The target is a STAS domain-containing protein from Streptomyces.

Target sequence: MRIPFTVTHTRSDRGRADVLSPAGEIDHEARPALERTLDALSRPVGQVHLDMARVTFMDSAGLHFLARLELLVGLDGGRLRVTGLGAQPSRVVDLARTLPSLPDLLVSADCVR

Starting binder sequence: MSLEERFERELDRKIKRIKRRAKRELSPKKQKKFDKHLENAKEFFLSIIKRVVEENGENSEETEEDFEELLEIFEKFLEYILEYFIER

Co-folded model of the target and the binder:
Amino acid sequence: MRIPFTVTHTRSDRGRADVLSPAGEIDHEARPALERTLDALSRPVGQVHLDMARVTFMDSAGLHFLARLELLVGLDGGRLRVTGLGAQPSRVVDLARTLPSLPDLLVSADCVR
Amino acid sequence: MSLEERFERELDRKIKRIKRRAKRELSPKKQKKFDKHLENAKEFFLSIIKRVVEENGENSEETEEDFEELLEIFEKFLEYILEYFIER
Repeated sequence: MRIPFTVTHTRSDRGRADVLSPAGEIDHEARPALERTLDALSRPVGQVHLDMARVTFMDSAGLHFLARLELLVGLDGGRLRVTGLGAQPSRVVDLARTLPSLPDLLVSADCVR
Repeated sequence: MSLEERFERELDRKIKRIKRRAKRELSPKKQKKFDKHLENAKEFFLSIIKRVVEENGENSEETEEDFEELLEIFEKFLEYILEYFIER
């Protein structure tokens, strides 16, 4: 049985702090949930913690999401913290950092594997 | 032909090559899932080259450098995805 992709989104009452906890495989089928999550961010974006510990795989949909998130955080002057990048997502991110014409992925983020 | 059309043809060539490898190494069910990821990757990289052209112009030295770099990255990206399906 396939575990459906989900995103848990928690907001702090004390400010513009968002915790995003995706789970499963980030592919094109995950896009609607990821887009809803981006639309639901507190604006202006303040503190965002992206917990990737439950993400086992990602393809280009994951890169698109990370690029959008990093851009939104940067435009609003917020801070992004990324934790739990597994081996496969980490390799994909490392490769994607060399892509031209995209915001530098996770340059401002504190990444912990 | 436009640079974008040339880029798409190179993406298709790399997709054809990795599909031959996937046919040898993956079950038919996994091949079907893998094919969907290839199409998603193609759309993503096509969007990138379009932005490169919009920002730097179709005939610039920067665009030609990005063209070659994007193809190299695309190939490695497909390999990372395939490796995931092989290990599962």

Every structure and outcome here is a computed prediction, not a measurement.

## Round 1

What would you expect if p.Arg51Thr were applied to the binder's second helix?

Prediction: Expect roughly unchanged binding. Arg51 rests against target Ser101 and hydrogen-bonds to its backbone. The threonine cannot be placed reliably, so contacts do not explain the tie. The starting design remains the current lead.

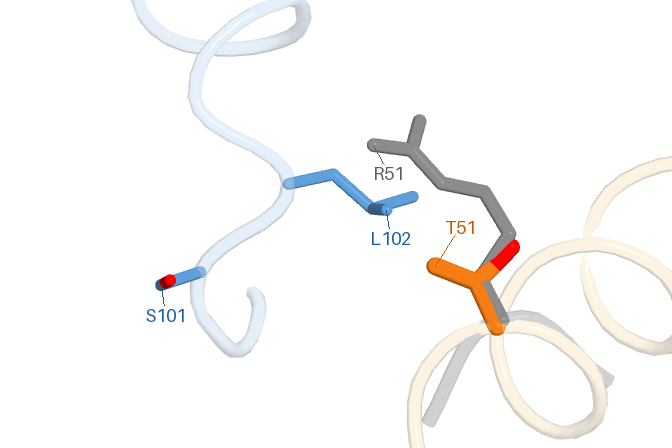
The p.Arg51Thr site, with the old side chain in gray, the new one in orange and target Ser101 and Leu102 in blue. Only one of the repeated predictions is pictured each time, with dashes for its possible hydrogen bonds; the text counts only contacts that most of the models share.

## Round 2

Would p.Asn40Gly, also in helix 2, make a stronger or a weaker candidate?

Prediction: Stronger, it seems. Glycine gives up Asn40's contact with target His28 but keeps the backbone hydrogen bond to target Ser60. Removing the side chain may let the helix settle more comfortably. Elsewhere, binder Ile48 gains target Leu102, while binder Glu55 loses its hydrogen bond to target Ser101. The mutation is carried forward.

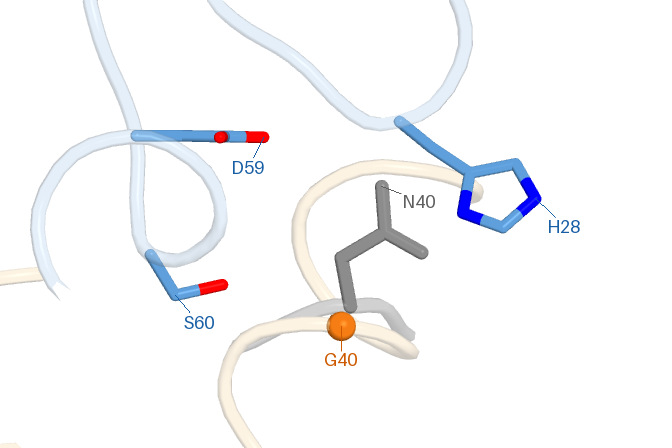
The p.Asn40Gly site with target His28, Asp59 and Ser60.

## Round 3

Which word fits binding after p.Tyr84Phe in helix 3: stronger or weaker?

Prediction: Neither; about equal. Both rings lie against target Phe57 and Gln88. Phenylalanine lacks the hydroxyl that hydrogen-bonds to target Glu25, suggesting that this bond is dispensable. The current lead keeps tyrosine.

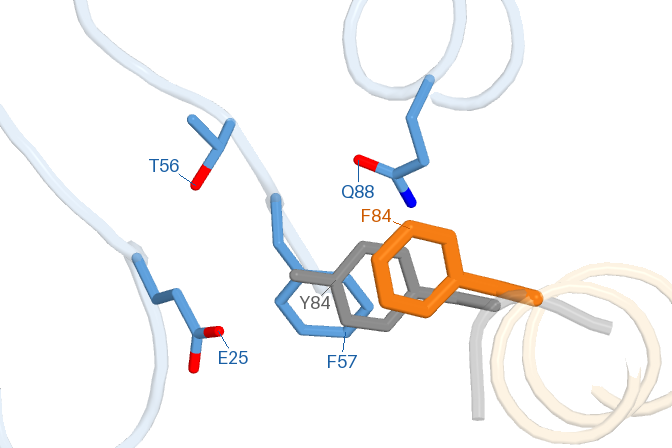
The p.Tyr84Phe site with target Glu25, Phe57 and Gln88.

## Round 4

Does p.Glu69Ala, in helix 3, outperform the current lead at binding?

Prediction: No, they perform alike. Glu69 only grazes target Thr98 and Pro100, and alanine makes no lasting contact, so there is probably little to lose. Glu69 stays.

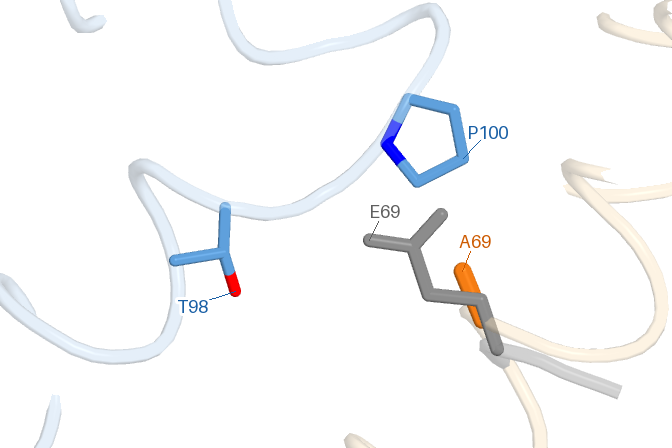
The p.Glu69Ala site with target Thr98 and Pro100.

## Round 5

Is p.Ile81Thr, in helix 3, a gain, a loss or neutral for binding?

Prediction: Neutral. The smaller, more polar threonine loses Ile81's packing against target Phe57. Binder Phe44 meanwhile picks up target Leu99, which may compensate. The mutation is set aside.

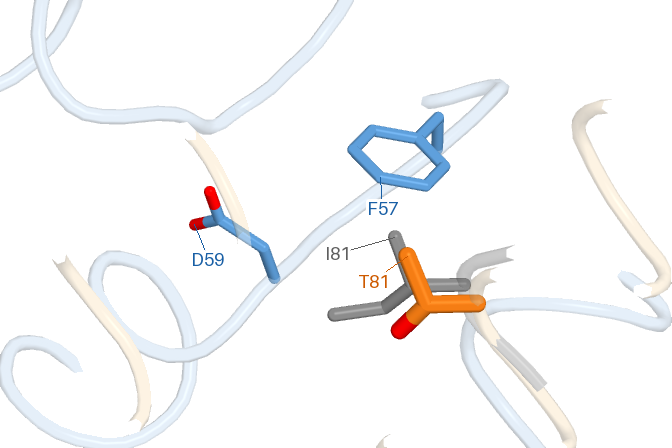
The p.Ile81Thr site with target Phe57 and Asp59.

## Round 6

What would you expect from putting p.Tyr84Lys into the binder?

Prediction: Expect much weaker binding, likely. Tyr84 offers a broad ring to target Phe57 and Gln88 and a hydrogen bond to Glu25. A flexible, charged lysine plausibly replaces that ring poorly, though its own placement is too uncertain to interpret. The current lead stands.

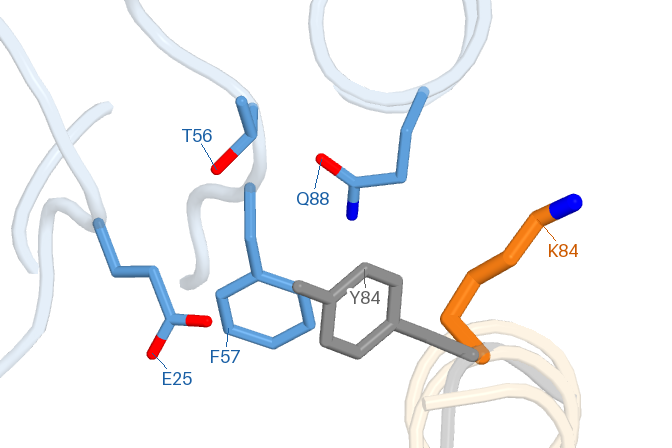
The p.Tyr84Lys site with target Glu25, Phe57 and Gln88.

## Round 7

Would p.His37Asn, in helix 2, give a stronger or a weaker binder?

Prediction: Neither; it seems equivalent. His37 lies against target Asp27 and Phe57 and hydrogen-bonds to Asp59, whereas asparagine only rests against Asp59. New salt bridges, from binder Lys33 to target Glu25 and binder Glu43 to target Arg31, may offset the losses. His37 is retained.

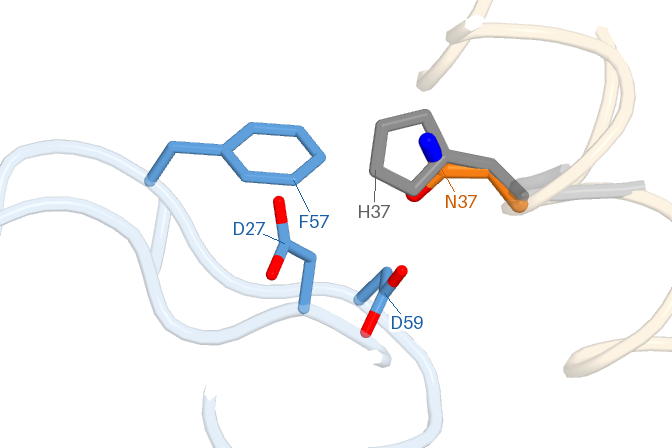
The p.His37Asn site with target Asp27, Phe57 and Asp59.

## Round 8

Stronger or weaker: which describes binding with p.Tyr84Trp?

Prediction: Stronger. Tryptophan drops the hydrogen bond to target Glu25 but still meets Phe57 and Gln88, which its larger ring may cover better. Other contacts shift both ways: binder Tyr80 gains target Gln88 and Val92, for example, while binder Phe77 loses target Leu63. Trp84 joins Gly40 in the current lead.

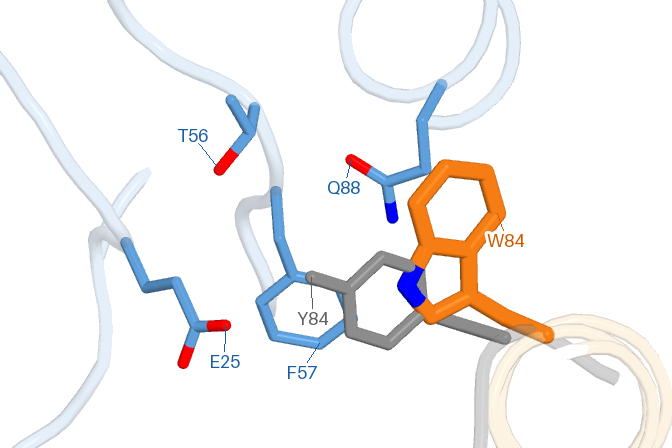
The p.Tyr84Trp site with target Glu25, Phe57 and Gln88.

## Round 9

Does p.Phe45Arg, in helix 2, bind better than the current lead?

Prediction: No, it underperforms by a wide margin. Phe45 sits against target Leu99, while arginine merely brushes target Ser60, and binder Gly40 loses its backbone hydrogen bond to that serine. A charged group probably suits the nonpolar leucine poorly. Phe45 stays.

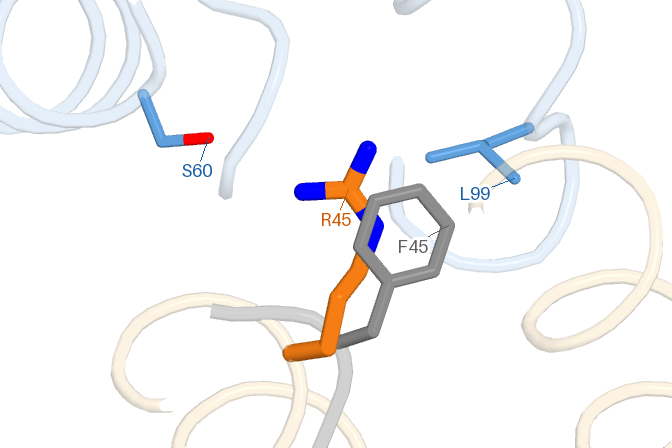
The p.Phe45Arg site with target Ser60 and Leu99.

## Round 10

How would you label p.Phe44Met, next door in helix 2: gain, loss or neutral?

Prediction: Loss, and a large one. Phe44 spans target Ser60, Leu63, Leu99 and Leu102, but methionine reaches only Ser60 and Leu63. Both side chains are hydrophobic, so the ring's breadth and rigidity seem to matter. The mutation is dropped.

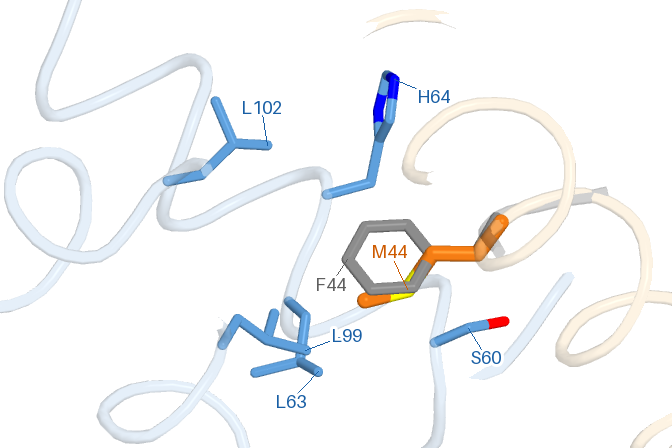
The p.Phe44Met site with target Ser60, Leu63, Leu99 and Leu102.

## Round 11

What would you expect if p.Leu70Thr were made in the binder's third helix?

Prediction: Expect much stronger binding, probably. Leu70 leans on target Pro100, whereas threonine meets target Leu99. Binder Ile48 also gains target Pro100 and Leu102, and binder Arg51 gains a hydrogen bond to the backbone of target Ser101. The shorter side chain may let this target loop fit more snugly against both helices. Thr70 enters the current lead.

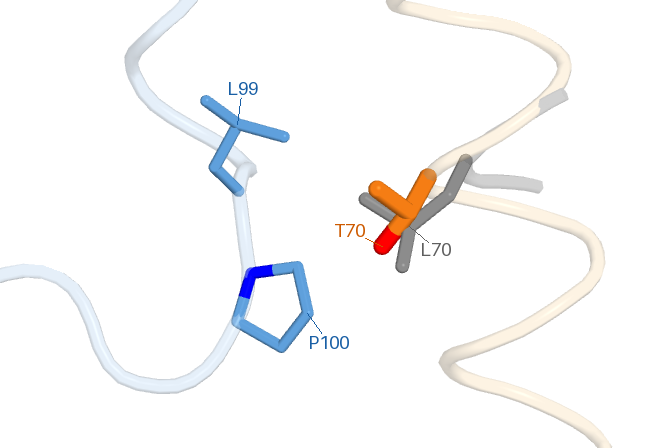
The p.Leu70Thr site with target Leu99 and Pro100.

## Round 12

Would p.Ile48Glu, in helix 2, be a stronger or a weaker candidate?

Prediction: Neither; it seems equivalent. Glutamate keeps isoleucine's contacts with target Leu99 and Pro100, loses Leu102 and adds hydrogen bonds to Ser101. Binder Arg51 and Glu55 lose their own bonds to that serine, so the exchange may cancel out. Ile48 remains.

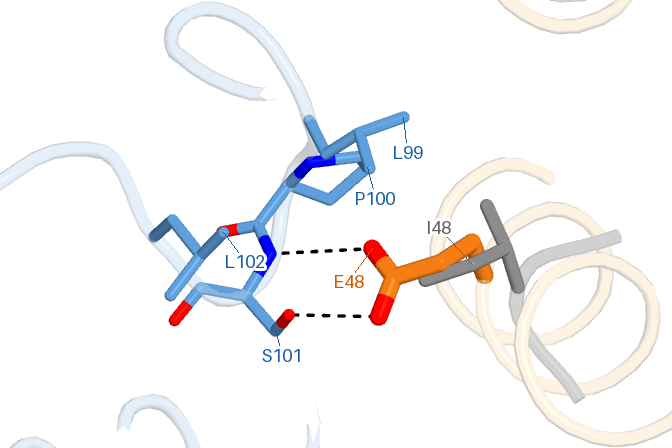
The p.Ile48Glu site with target Leu99, Pro100, Ser101 and Leu102.

## Round 13

Which word would you pick for binding with p.Phe44Lys: stronger or weaker?

Prediction: Weaker, by far. In the current lead, Phe44 covers target Ser60, Leu63 and His64. Lysine keeps only Ser60, and binder Ile48 and Arg51 lose contacts with the target loop around Ser101. A slender, charged chain seems unable to fill the ring's place. Phe44 is kept.

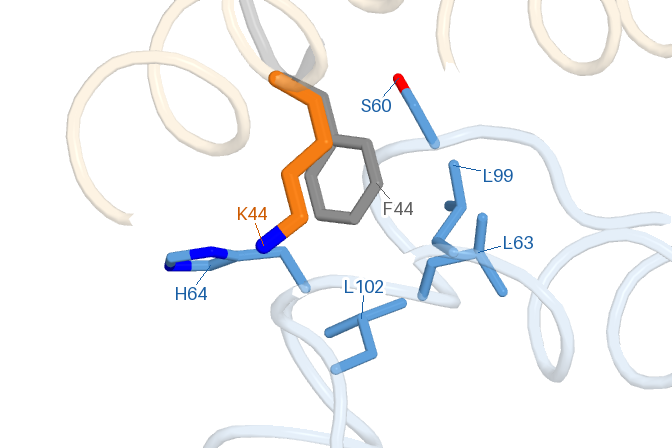
The p.Phe44Lys site with target Ser60, Leu63 and His64.

## Round 14

Does p.Ile73Glu, in helix 3, outperform the current lead?

Prediction: No, it underperforms. Glutamate preserves Ile73's contact with target Leu99 and adds a hydrogen bond to target Thr98, but binder Thr70 comes away from that leucine. The new bond probably cannot repay the cost of placing a charge beside a nonpolar surface. Ile73 stays.

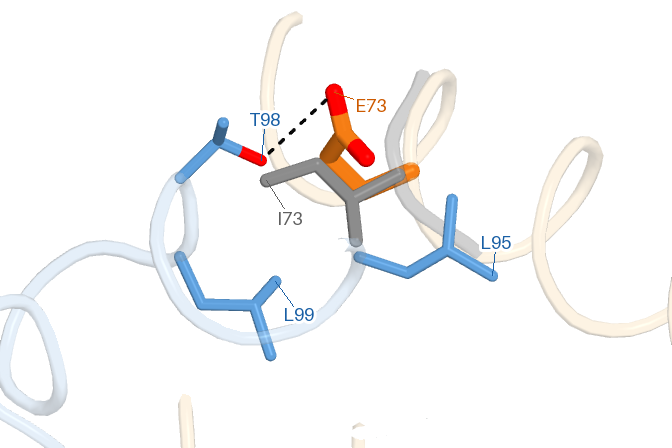
The p.Ile73Glu site with target Leu95, Thr98 and Leu99.

## Round 15

Gain, loss or neutral: where does p.Phe77Lys, in helix 3, belong?

Prediction: Loss, a severe one. Phe77 lies across target Asp59, Ser60 and Val92. Lysine might seem a partner for the aspartate, but no dependable arrangement emerges for it, so lost ring packing is only a plausible explanation. The current lead is unchanged.

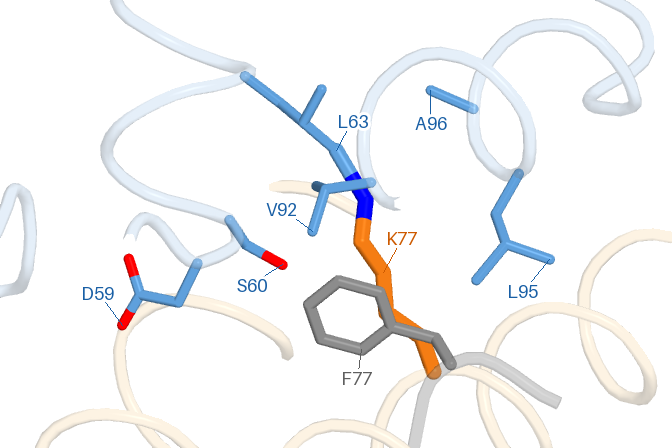
The p.Phe77Lys site with target Asp59, Ser60 and Val92.

## Round 16

What would you expect with p.Arg51Lys in the binder?

Prediction: Expect about the same binding. Arginine's hydrogen bond to the backbone of target Ser101 gives way to simple contact with that residue. Together with the threonine result, this suggests a tolerant position. Arg51 is retained.

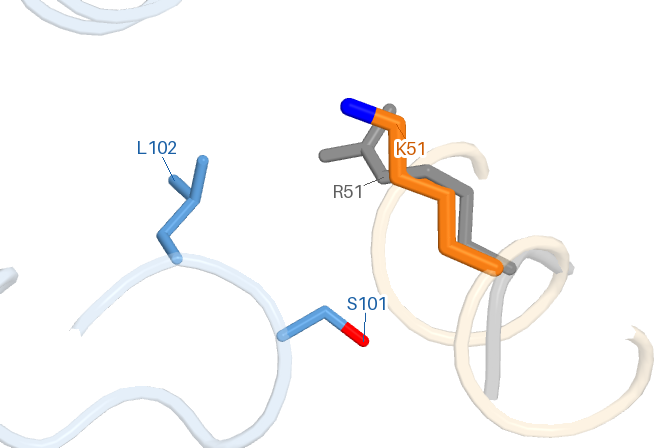
The p.Arg51Lys site with target Ser101 and Leu102.

## Round 17

Would p.Glu43Asp, in helix 2, make the binder stronger or weaker?

Prediction: Neither; it seems equivalent. Glu43 forms a salt bridge with target Arg31, while the shorter aspartate finds no consistent partner. The bridge may be worth little because water competes for both charges. Glu43 stays.

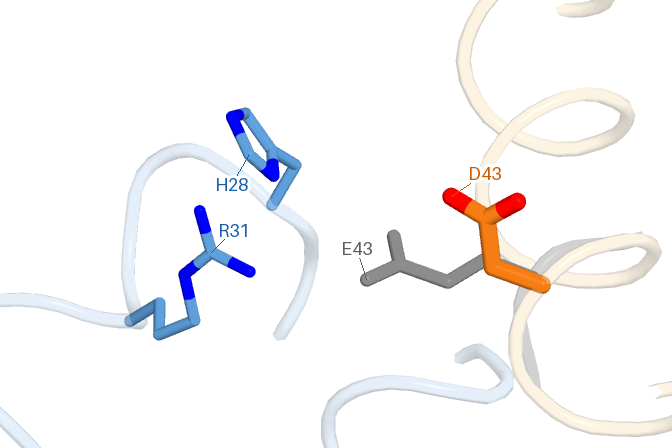
The p.Glu43Asp site with target His28 and Arg31.

## Round 18

Is stronger or weaker the word for binding with p.Glu69Gln?

Prediction: Neither; about equal. Glu69 only skims target Thr98, whereas glutamine's amide hydrogen-bonds to its backbone. As with alanine, this position appears to have little influence. The mutation is not adopted.

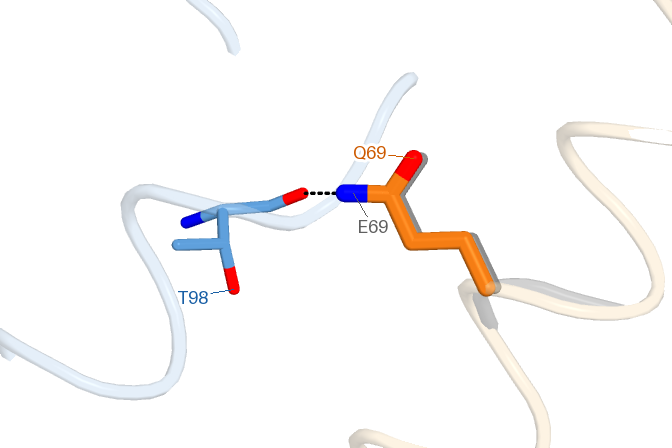
The p.Glu69Gln site with target Thr98.

## Round 19

Does p.Phe44Ile beat the current lead at binding?

Prediction: No, it falls far behind. Isoleucine keeps target Ser60 and His64 but loses Leu63, and binder Arg51 loses its hydrogen bond to target Ser101. A short, branched chain apparently cannot match the ring's reach. Phe44 remains.

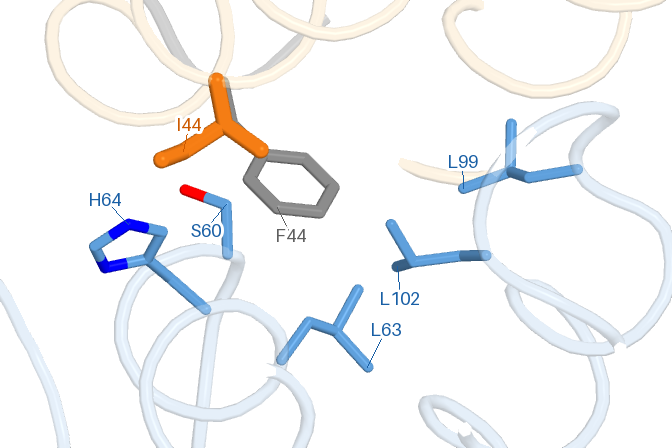
The p.Phe44Ile site with target Ser60, Leu63 and His64.

## What does this target want from a binder?

The best design overall carries p.Asn40Gly/p.Leu70Thr/p.Tyr84Trp. It is predicted to bind far better than the start, and its interface is modelled with confidence.

Final binder sequence: MSLEERFERELDRKIKRIKRRAKRELSPKKQKKFDKHLEGAKEFFLSIIKRVVEENGENSEETEEDFEETLEIFEKFLEYILEWFIER

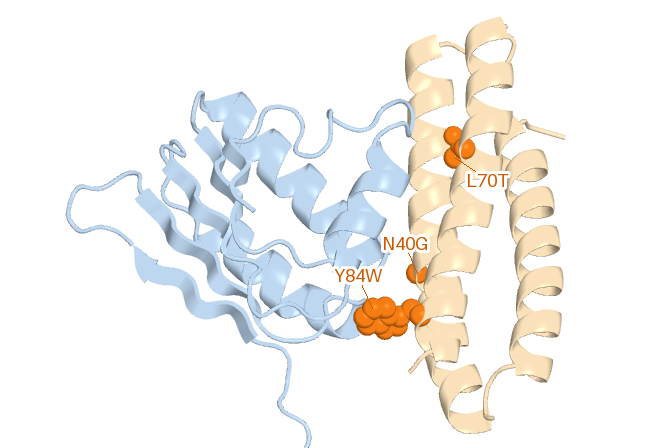
The whole final complex, with the target in pale blue, the binder in pale orange and the side chains that differ from the start as orange spheres.

The predictions favor an interface carried by aromatic side chains on binder helices 2 and 3. Phe44 faces target Ser60, Leu63 and His64, Phe45 faces target Leu99, and Phe77 faces target Asp59, Ser60 and Val92. At binder position 84, against target Phe57 and Gln88, tryptophan does best of the rings tried.

They also favor small residues in two places: glycine at binder position 40, beside target Ser60, and threonine at 70, beside target Leu99. Binder position 73, facing that same leucine, does better with nonpolar isoleucine than with glutamate. Binder positions 37, 43, 48, 51, 69 and 81 tolerate the replacements tried.

The predictions argue against the charged residues tried at binder positions 44, 45, 73, 77 and 84, and against trading Phe44 even for hydrophobic methionine or isoleucine. Added hydrogen bonds bring no dependable predicted benefit, so well-fitted packing appears to be what this target rewards most.